Researcher: A methionine in a loop of the target sits against two helices of this 94-residue minibinder. The target is the RepB C-terminal domain-containing protein of Lactococcus lactis, possibly just one domain of it.

Target sequence: MKSKYTTLLLENMLLSPFEMQDTKIMAGLQVHVYPLYDELKELRGLNSVKDHLSYVASRREEYSEHNIARYLKKAIEQYLPTVKRQDLNHE

Starting binder: SLAEILEVMKALMRTLYRMFKKPGLDMGLVKEAIDLFNKARGMMNDEQKAKLDKFGDKVKDKAGKVKSPKEVIKFAIKELKELVNVFVKDYLAQ

Predicted starting complex, target first:
Amino acid sequence: MKSKYTTLLLENMLLSPFEMQDTKIMAGLQVHVYPLYDELKELRGLNSVKDHLSYVASRREEYSEHNIARYLKKAIEQYLPTVKRQDLNHE
Amino acid sequence: SLAEILEVMKALMRTLYRMFKKPGLDMGLVKEAIDLFNKARGMMNDEQKAKLDKFGDKVKDKAGKVKSPKEVIKFAIKELKELVNVFVKDYLAQ
């Protein structure tokens, strides 16, 4: 099921077919990125994952980080605490 | 190859995002987008060309109906993403 997020990354053009062949990039995604998106999915559902990926794709050109795994890790690490804070405030 | 087509479509999408972020309509970016569209088309078989041409026709039709460059670019981004999804599905199935 790890391929599910990989498909979403390809569809949002955050990941390219050539990057999929890079074992370091794919390991970074699998180890550091996908678990955080699993956490977002648990908190807010798959549509929230899709929405966040679409948002970061629209902003991709604003950032100089070339490694997509590092870019996405930073993006979801910044977003996920705000989601958790919102859930606490709405309880 | 589908991989090469998707790389060019990614570049086209990036160009459209850059166009969307600028005030007005940057004709240099328009030229770049047209060049990337034609580059992708040159890599395609007839079935793939038909899908790409349909995308191009939709954007031209929108441009004829709406005066706002931002709305045309926003529409193009949405339509290109839908087309990319089709090619991603084909790529993953091979």
């Amino acid at each position: 099921m790890k391929s599910k997020y990989t498909t979403l990354l390809l569809e949002n053009m955050l990941l390219s077919p050539f990057e999929m062949q890079d074992t370091k990039i794919m390991a970074g995604l699998q180890v550091h990125v996908y678990p955080l998106y699993d956490e977002l999915k648990e908190l807010r559902g798959l549509n929230s994952v899709k929405d966040h990926l679409s948002y970061v794709a629209s902003r991709r050109e604003e950032y100089s980080e070339h490694n997509i795994a590092r870019y996405l890790k930073k993006a979801i690490e910044q977003y996920l605490p705000t989601v958790k804070r919102q859930d606490l405030n709405h309880e | 190859s589908l991989a090469e087509i998707l790389e060019v479509m990614k570049a086209l999408m990036r160009t459209l995002y850059r166009m969307f972020k600028k005030p007005g309509l940057d004709m240099g970016l328009v030229k770049e987008a047209i060049d990337l569209f034609n580059k992708a088309r040159g890599m395609m078989n007839d079935e793939q060309k038909a899908k790409l041409d349909k995308f191009g026709d939709k954007v031209k039709d929108k441009a004829g109906k709406v005066k706002s460059p931002k709305e045309v670019i926003k529409f193009a981004i949405k339509e290109l993403k839908e087309l990319v999804n089709v090619f991603v599905k084909d790529y993953l199935a091979q």

Modeller: The structures and binding effects here are all computed, and none is measured. That methionine is the target's Met13, contacted by binder helices 1 and 4. Each mutant is compared with the parent, the best design up to that point.

Researcher: Is changing the binder's leucine 92 to tyrosine neutral for binding?

Modeller: No, it's predicted to be detrimental. Leu92, in helix 4, rests against the target's Thr7 and Leu10. The tyrosine has no reliable modelled position, so I can only infer that its ring is too bulky here.

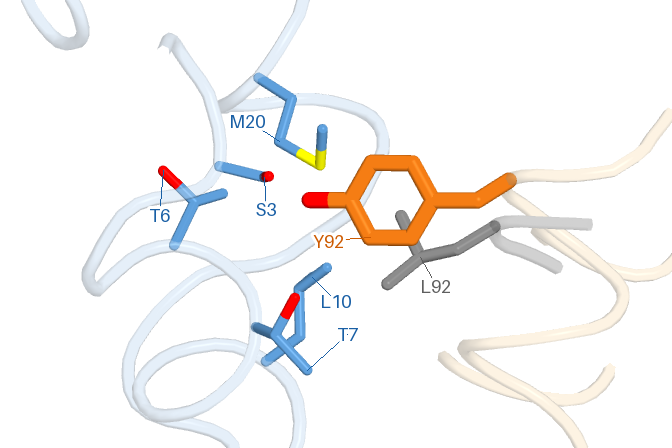
Leucine 92 to tyrosine, with the old side chain gray, the new one orange, and target residues including Thr7 and Leu10 blue. Only one of the repeated predictions is pictured each time, with dashes for its possible hydrogen bonds; the text follows the consensus of the predictions, so the two can differ.

Researcher: What does lysine 81 to histidine do to the strength of the complex?

Modeller: It's predicted to weaken it. Lys81, also in helix 4, hydrogen bonds to the target's Asn12 and Ser54. Histidine's placement is uncertain, but being shorter and mostly uncharged, it may not reproduce those bonds.

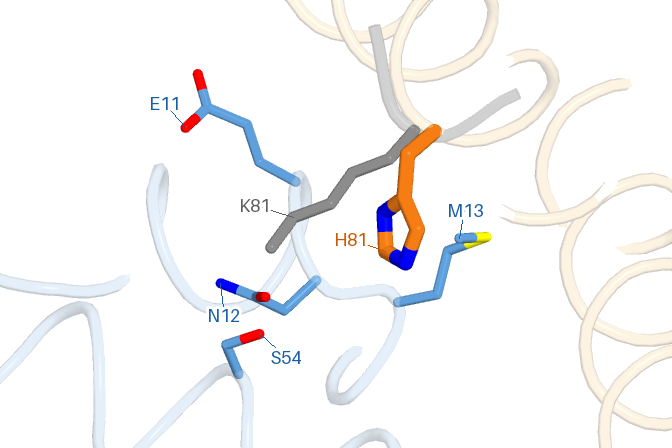
Lysine 81 to histidine, with target Glu11, Asn12, Met13 and Ser54.

Researcher: Predict how lysine 81 to asparagine affects complex formation.

Modeller: Complex formation is predicted to be disfavoured. The new contacts are unclear. Asparagine can donate hydrogen bonds, so polarity alone seems insufficient, and lysine's reach or charge may matter.

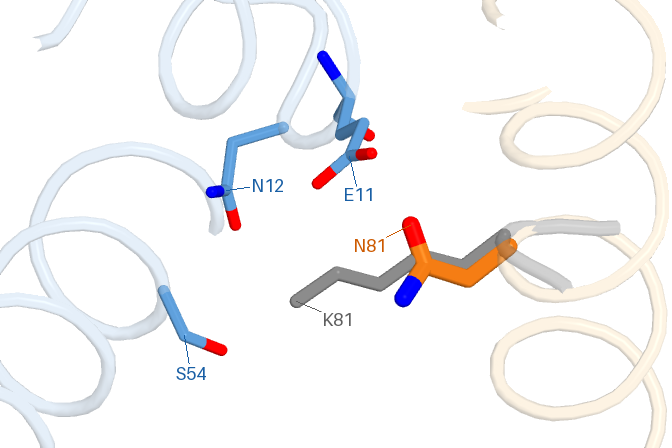
Lysine 81 to asparagine, with target Glu11, Asn12 and Ser54.

Researcher: Is leucine 92 to valine a neutral substitution?

Modeller: Yes, it's predicted to be about neutral, and the parent keeps leucine. Valine can't be placed with confidence, but a smaller aliphatic group could plausibly still cover the target's Thr7 and Leu10.

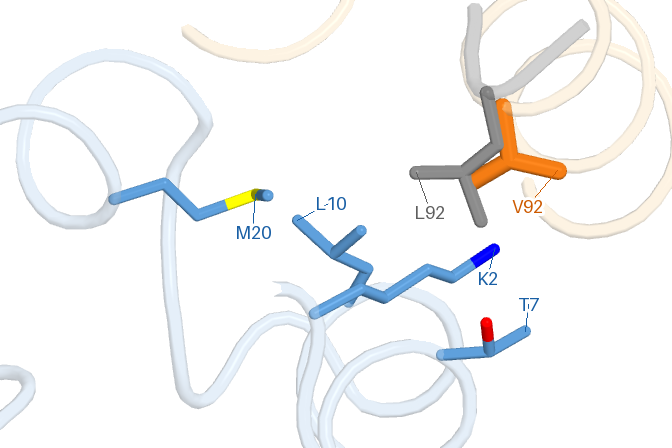
Leucine 92 to valine, with target Lys2, Thr7, Leu10 and Met20.

Researcher: What does glutamate 4 to lysine do to binding strength?

Modeller: Nothing notable is predicted. Glu4, in helix 1, only grazes the target's Phe18, and lysine makes no lasting contact. The position is probably too peripheral for a charge reversal to register.

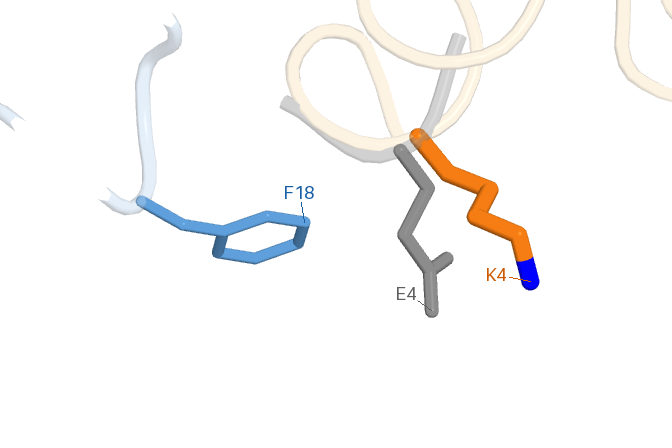
Glutamate 4 to lysine, with target Phe18.

Researcher: What's the prediction for complex formation with glutamate 7 to methionine?

Modeller: It's expected to be largely unaffected. Glu7, in helix 1, hydrogen bonds to the target's Ser16 and leans on Phe18. Methionine gives up the bond but touches both residues, and binder Arg18 gains a salt bridge to target Glu61. These changes may offset one another.

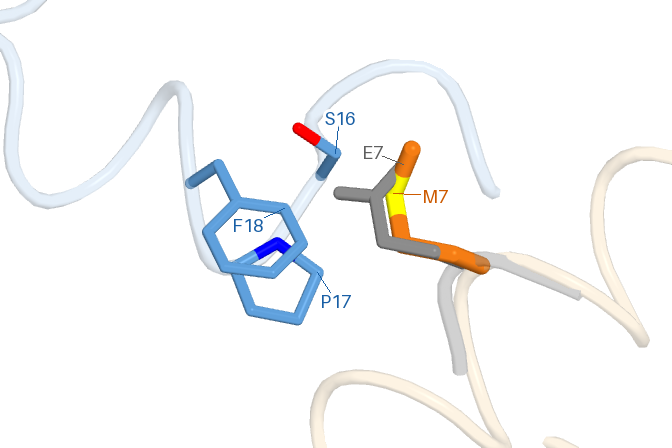
Glutamate 7 to methionine, with target Ser16, Pro17 and Phe18.

Researcher: Is tyrosine 17 to serine neutral as far as binding goes?

Modeller: Yes, roughly neutral in the prediction. Tyr17, in helix 1, lies against the target's Ser58, while serine holds no steady contact. That suggests the ring contributes little.

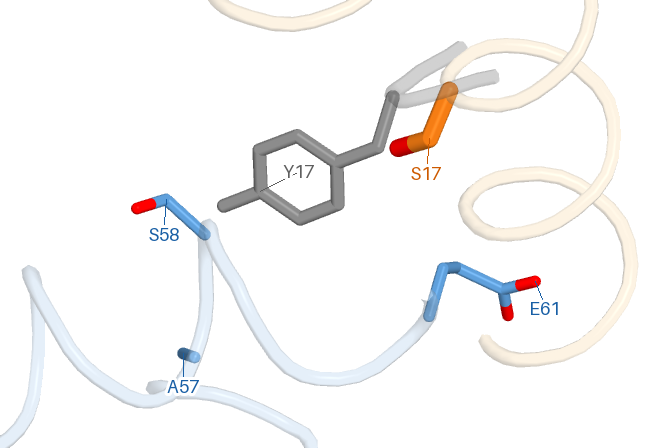
Tyrosine 17 to serine, with target Ala57, Ser58 and Glu61.

Researcher: How does lysine 81 to alanine change the strength of the complex?

Modeller: The modelled complex weakens. Its geometry is uncertain, but a methyl group cannot hydrogen bond to the target's Asn12 or Ser54. Together with histidine and asparagine, this points to a need for a long, positively charged donor.

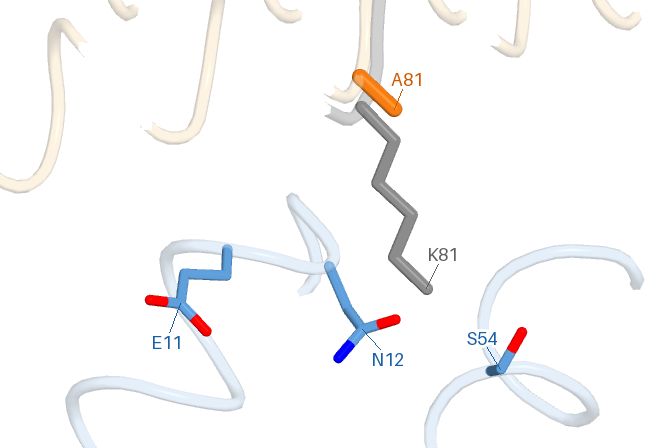
Lysine 81 to alanine, with target Glu11, Asn12 and Ser54.

Researcher: Predict the effect of glycine 24 to lysine on complex formation.

Modeller: It's predicted to leave it much the same. Position 24 lies in a binder loop, where neither residue keeps in contact with the target.

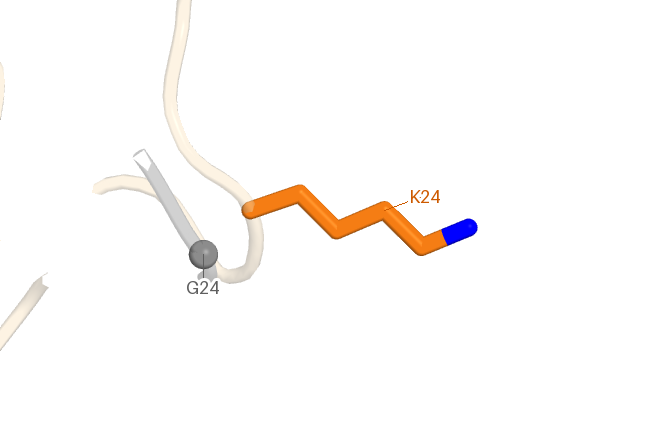
Glycine 24 to lysine, with no target residue near enough to draw.

Researcher: Is leucine 92 to serine a neutral change?

Modeller: No, it's expected to harm binding. Serine's position is unresolved, but a small hydroxyl group is probably a poor partner for the target's Leu10. With valine tolerated and tyrosine disfavoured, the site seems to prefer a medium-sized aliphatic residue.

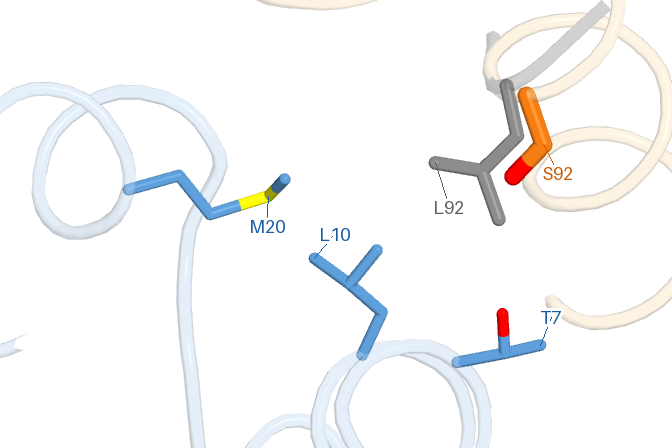
Leucine 92 to serine, with target Thr7, Leu10 and Met20.

Researcher: What does tyrosine 17 to arginine do to the complex?

Modeller: It's predicted to strengthen it, and this mutant replaces the starting design as the parent. Arginine keeps the contact with target Ser58 and adds a hydrogen bond to the backbone of Ala57. Binder Lys81 also settles against target Asn12. Arginine's long side chain ends in several donors well suited to a backbone carbonyl, which may explain the gain.

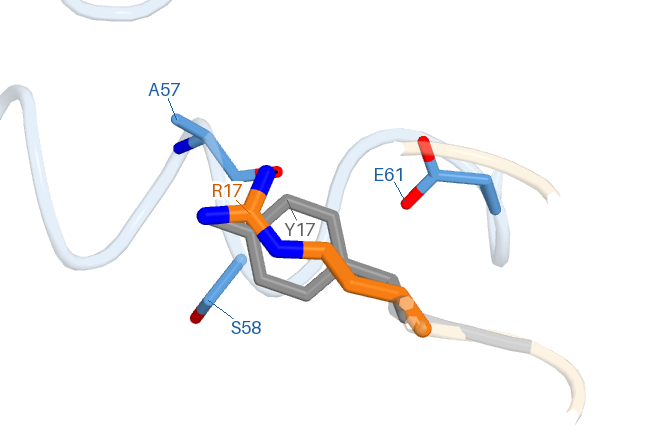
Tyrosine 17 to arginine, with target Ala57, Ser58 and Glu61.

Researcher: How should complex formation respond to glutamate 7 to glycine?

Modeller: It's predicted to be disfavoured. No dependable geometry emerges, but glycine has no side chain to offer the target's Ser16 or Phe18, and it tends to destabilise helices. Since methionine is tolerated, lost packing or a looser helix is a likelier cause than lost charge.

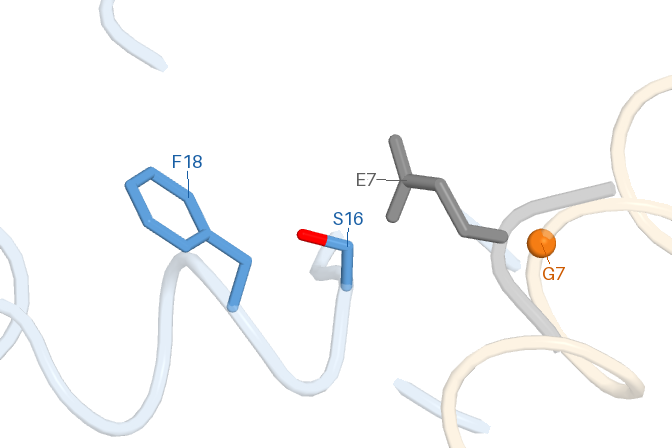
Glutamate 7 to glycine, with target Ser16 and Phe18.

Researcher: Is arginine 17 to lysine neutral for binding?

Modeller: No, the computed effect is detrimental, so arginine stays. Whether lysine keeps the contacts with target Ala57 and Ser58 is uncertain. Both side chains are positive, which suggests that arginine's reach or its flat guanidinium group matters beyond charge.

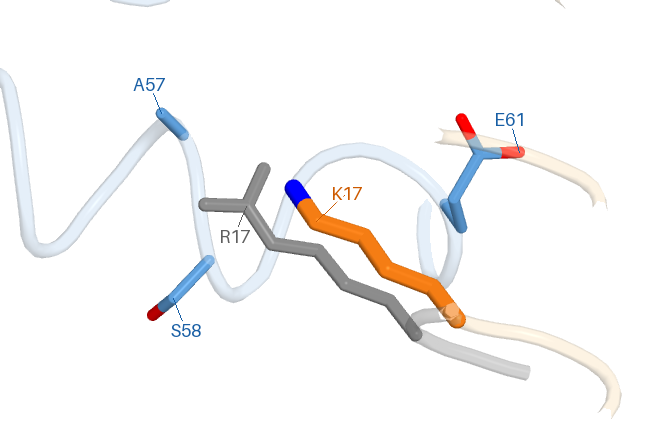
Arginine 17 to lysine, with target Ala57, Ser58 and Glu61.

Researcher: What does changing the binder's methionine 13 to asparagine do to binding strength?

Modeller: It's predicted to strengthen binding greatly, giving a new parent with both Asn13 and Arg17. In helix 1, the old and new side chains alike rest on the target's own Met13, and binder Arg17 actually loses its bond to the backbone of target Ala57. The contacts don't explain this large gain.

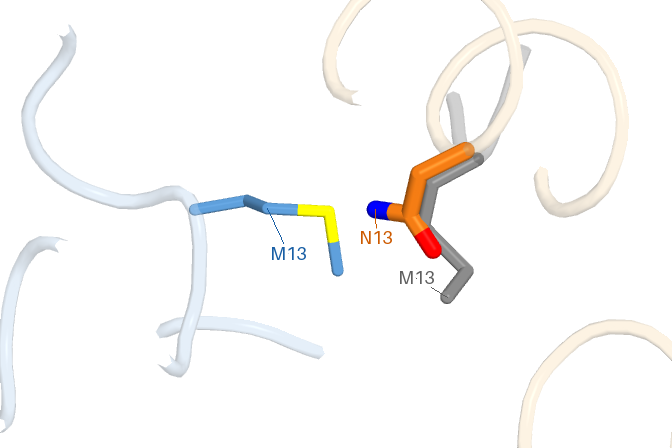
Binder methionine 13 to asparagine, with target Met13.

Researcher: Predict the outcome of valine 84 to phenylalanine.

Modeller: Complex formation is predicted to be strongly disfavoured. Val84, in helix 4, fits against the target's Glu11 and Met13, and phenylalanine retains only Met13. Binder Lys10 gains a hydrogen bond to that methionine's backbone, but binder Arg17, Lys81 and Val88 lose their packing against target Ser58, Asn12 and Glu11, respectively. The ring may be wedging the surfaces apart.

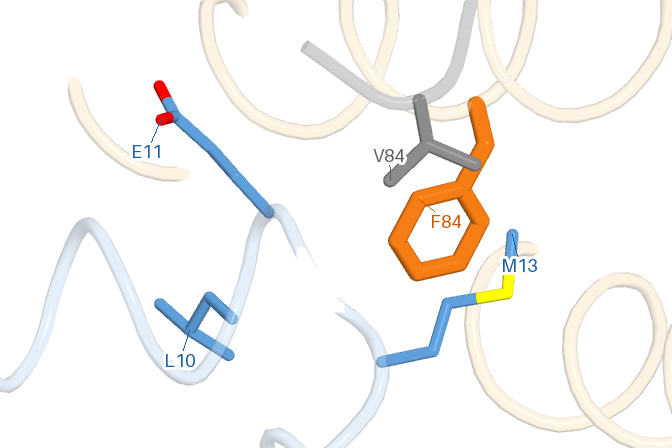
Valine 84 to phenylalanine, with target Leu10, Glu11 and Met13.

Researcher: Is valine 84 to tyrosine a neutral substitution?

Modeller: No, it's predicted to be detrimental. Tyrosine keeps both of valine's partners and hydrogen bonds to the backbone of target Leu10, a residue that binder Tyr91 now touches too. However, binder Lys10 loses its salt bridge to target Glu19, and Lys81 and Val88 lose the same packing as with phenylalanine. The hydroxyl may partly compensate for an oversized ring.

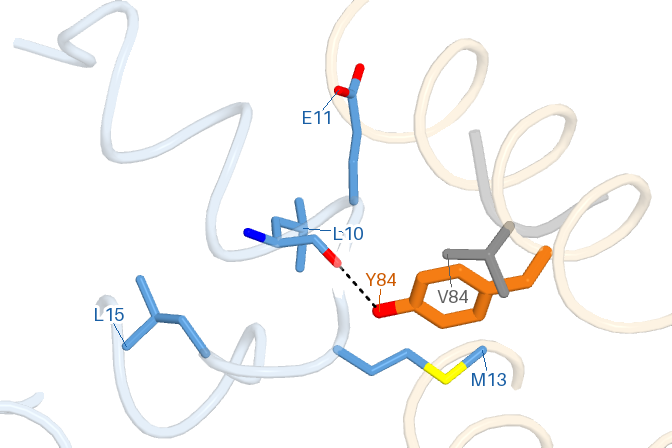
Valine 84 to tyrosine, with target Leu10, Glu11, Met13 and Leu15.

Researcher: What does glutamate 7 to tyrosine do to the strength of the complex?

Modeller: Nothing notable in the prediction, so glutamate stays. In this parent, Glu7 hydrogen bonds to the target's Ser16 and the backbone of Phe18. Tyrosine loses those bonds but still lies against Phe18, which binder Ala3 now contacts as well. As with methionine, packing seems able to stand in for polar contacts.

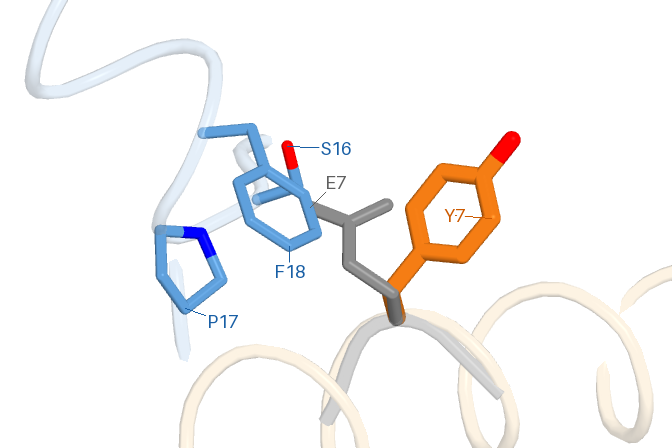
Glutamate 7 to tyrosine, with target Ser16, Pro17 and Phe18.

Researcher: Predict how asparagine 85 to lysine affects complex formation.

Modeller: It's predicted to be favoured, and this mutant becomes the parent. Either residue at this helix 4 position lies against target Glu11, while binder Lys81 switches from packing against target Asn12 to hydrogen bonding with it. A positive charge near the glutamate plausibly helps, although no salt bridge is modelled there.

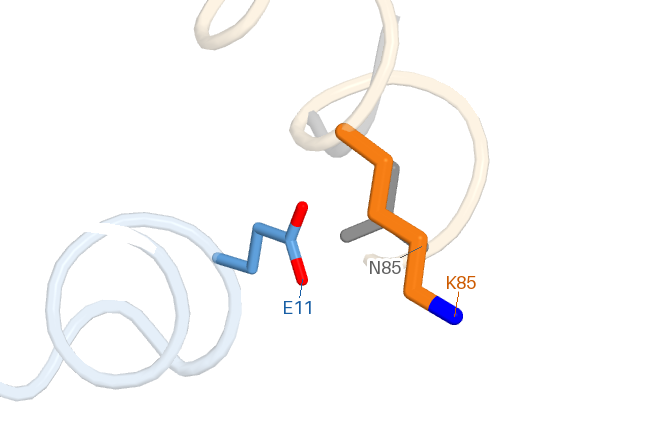
Asparagine 85 to lysine, with target Glu11.

Researcher: Which design ranks highest overall?

Modeller: The one combining tyrosine 17 to arginine, methionine 13 to asparagine and asparagine 85 to lysine. Its predicted binding is far better than the starting design's, and its interface is modelled with confidence.

Its sequence: SLAEILEVMKALNRTLRRMFKKPGLDMGLVKEAIDLFNKARGMMNDEQKAKLDKFGDKVKDKAGKVKSPKEVIKFAIKELKELVKVFVKDYLAQ

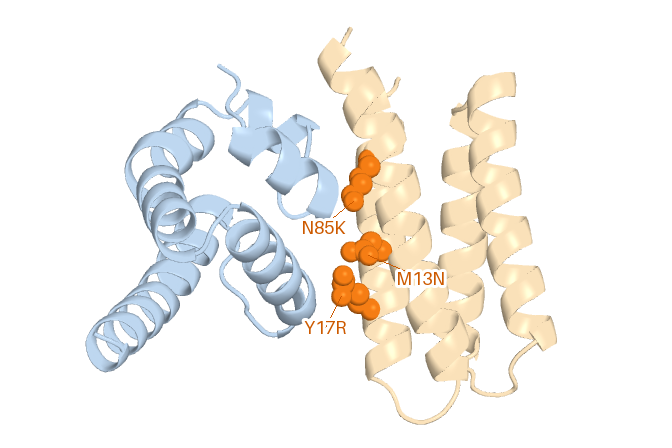
The whole final complex, with the target pale blue, the binder pale orange and the side chains that differ from the start as orange spheres.

Researcher: What does this target want from a binder?

Modeller: On binder helix 4, the predictions favour lysine at 81 for target Asn12, lysine at 85 beside target Glu11, compact valine at 84 against target Met13, and leucine or valine at 92 near target Leu10.

On helix 1, they favour asparagine at 13, for unclear reasons, and arginine at 17 against target Ser58. Position 7 accepts glutamate, methionine or tyrosine, all of which reach target Phe18.

Other binder residues support the modelled interface, though no substitution tests them. Ala3, Leu6 and Tyr91 meet target Pro17, Val88 meets target Leu10 and Glu11, and Lys10 and Lys21 form salt bridges with target Glu19 and Glu62, respectively.

The predictions argue against glycine at 7, lysine in place of Arg17, shorter replacements for Lys81, serine or tyrosine at 92, and aromatic rings at 84, especially phenylalanine.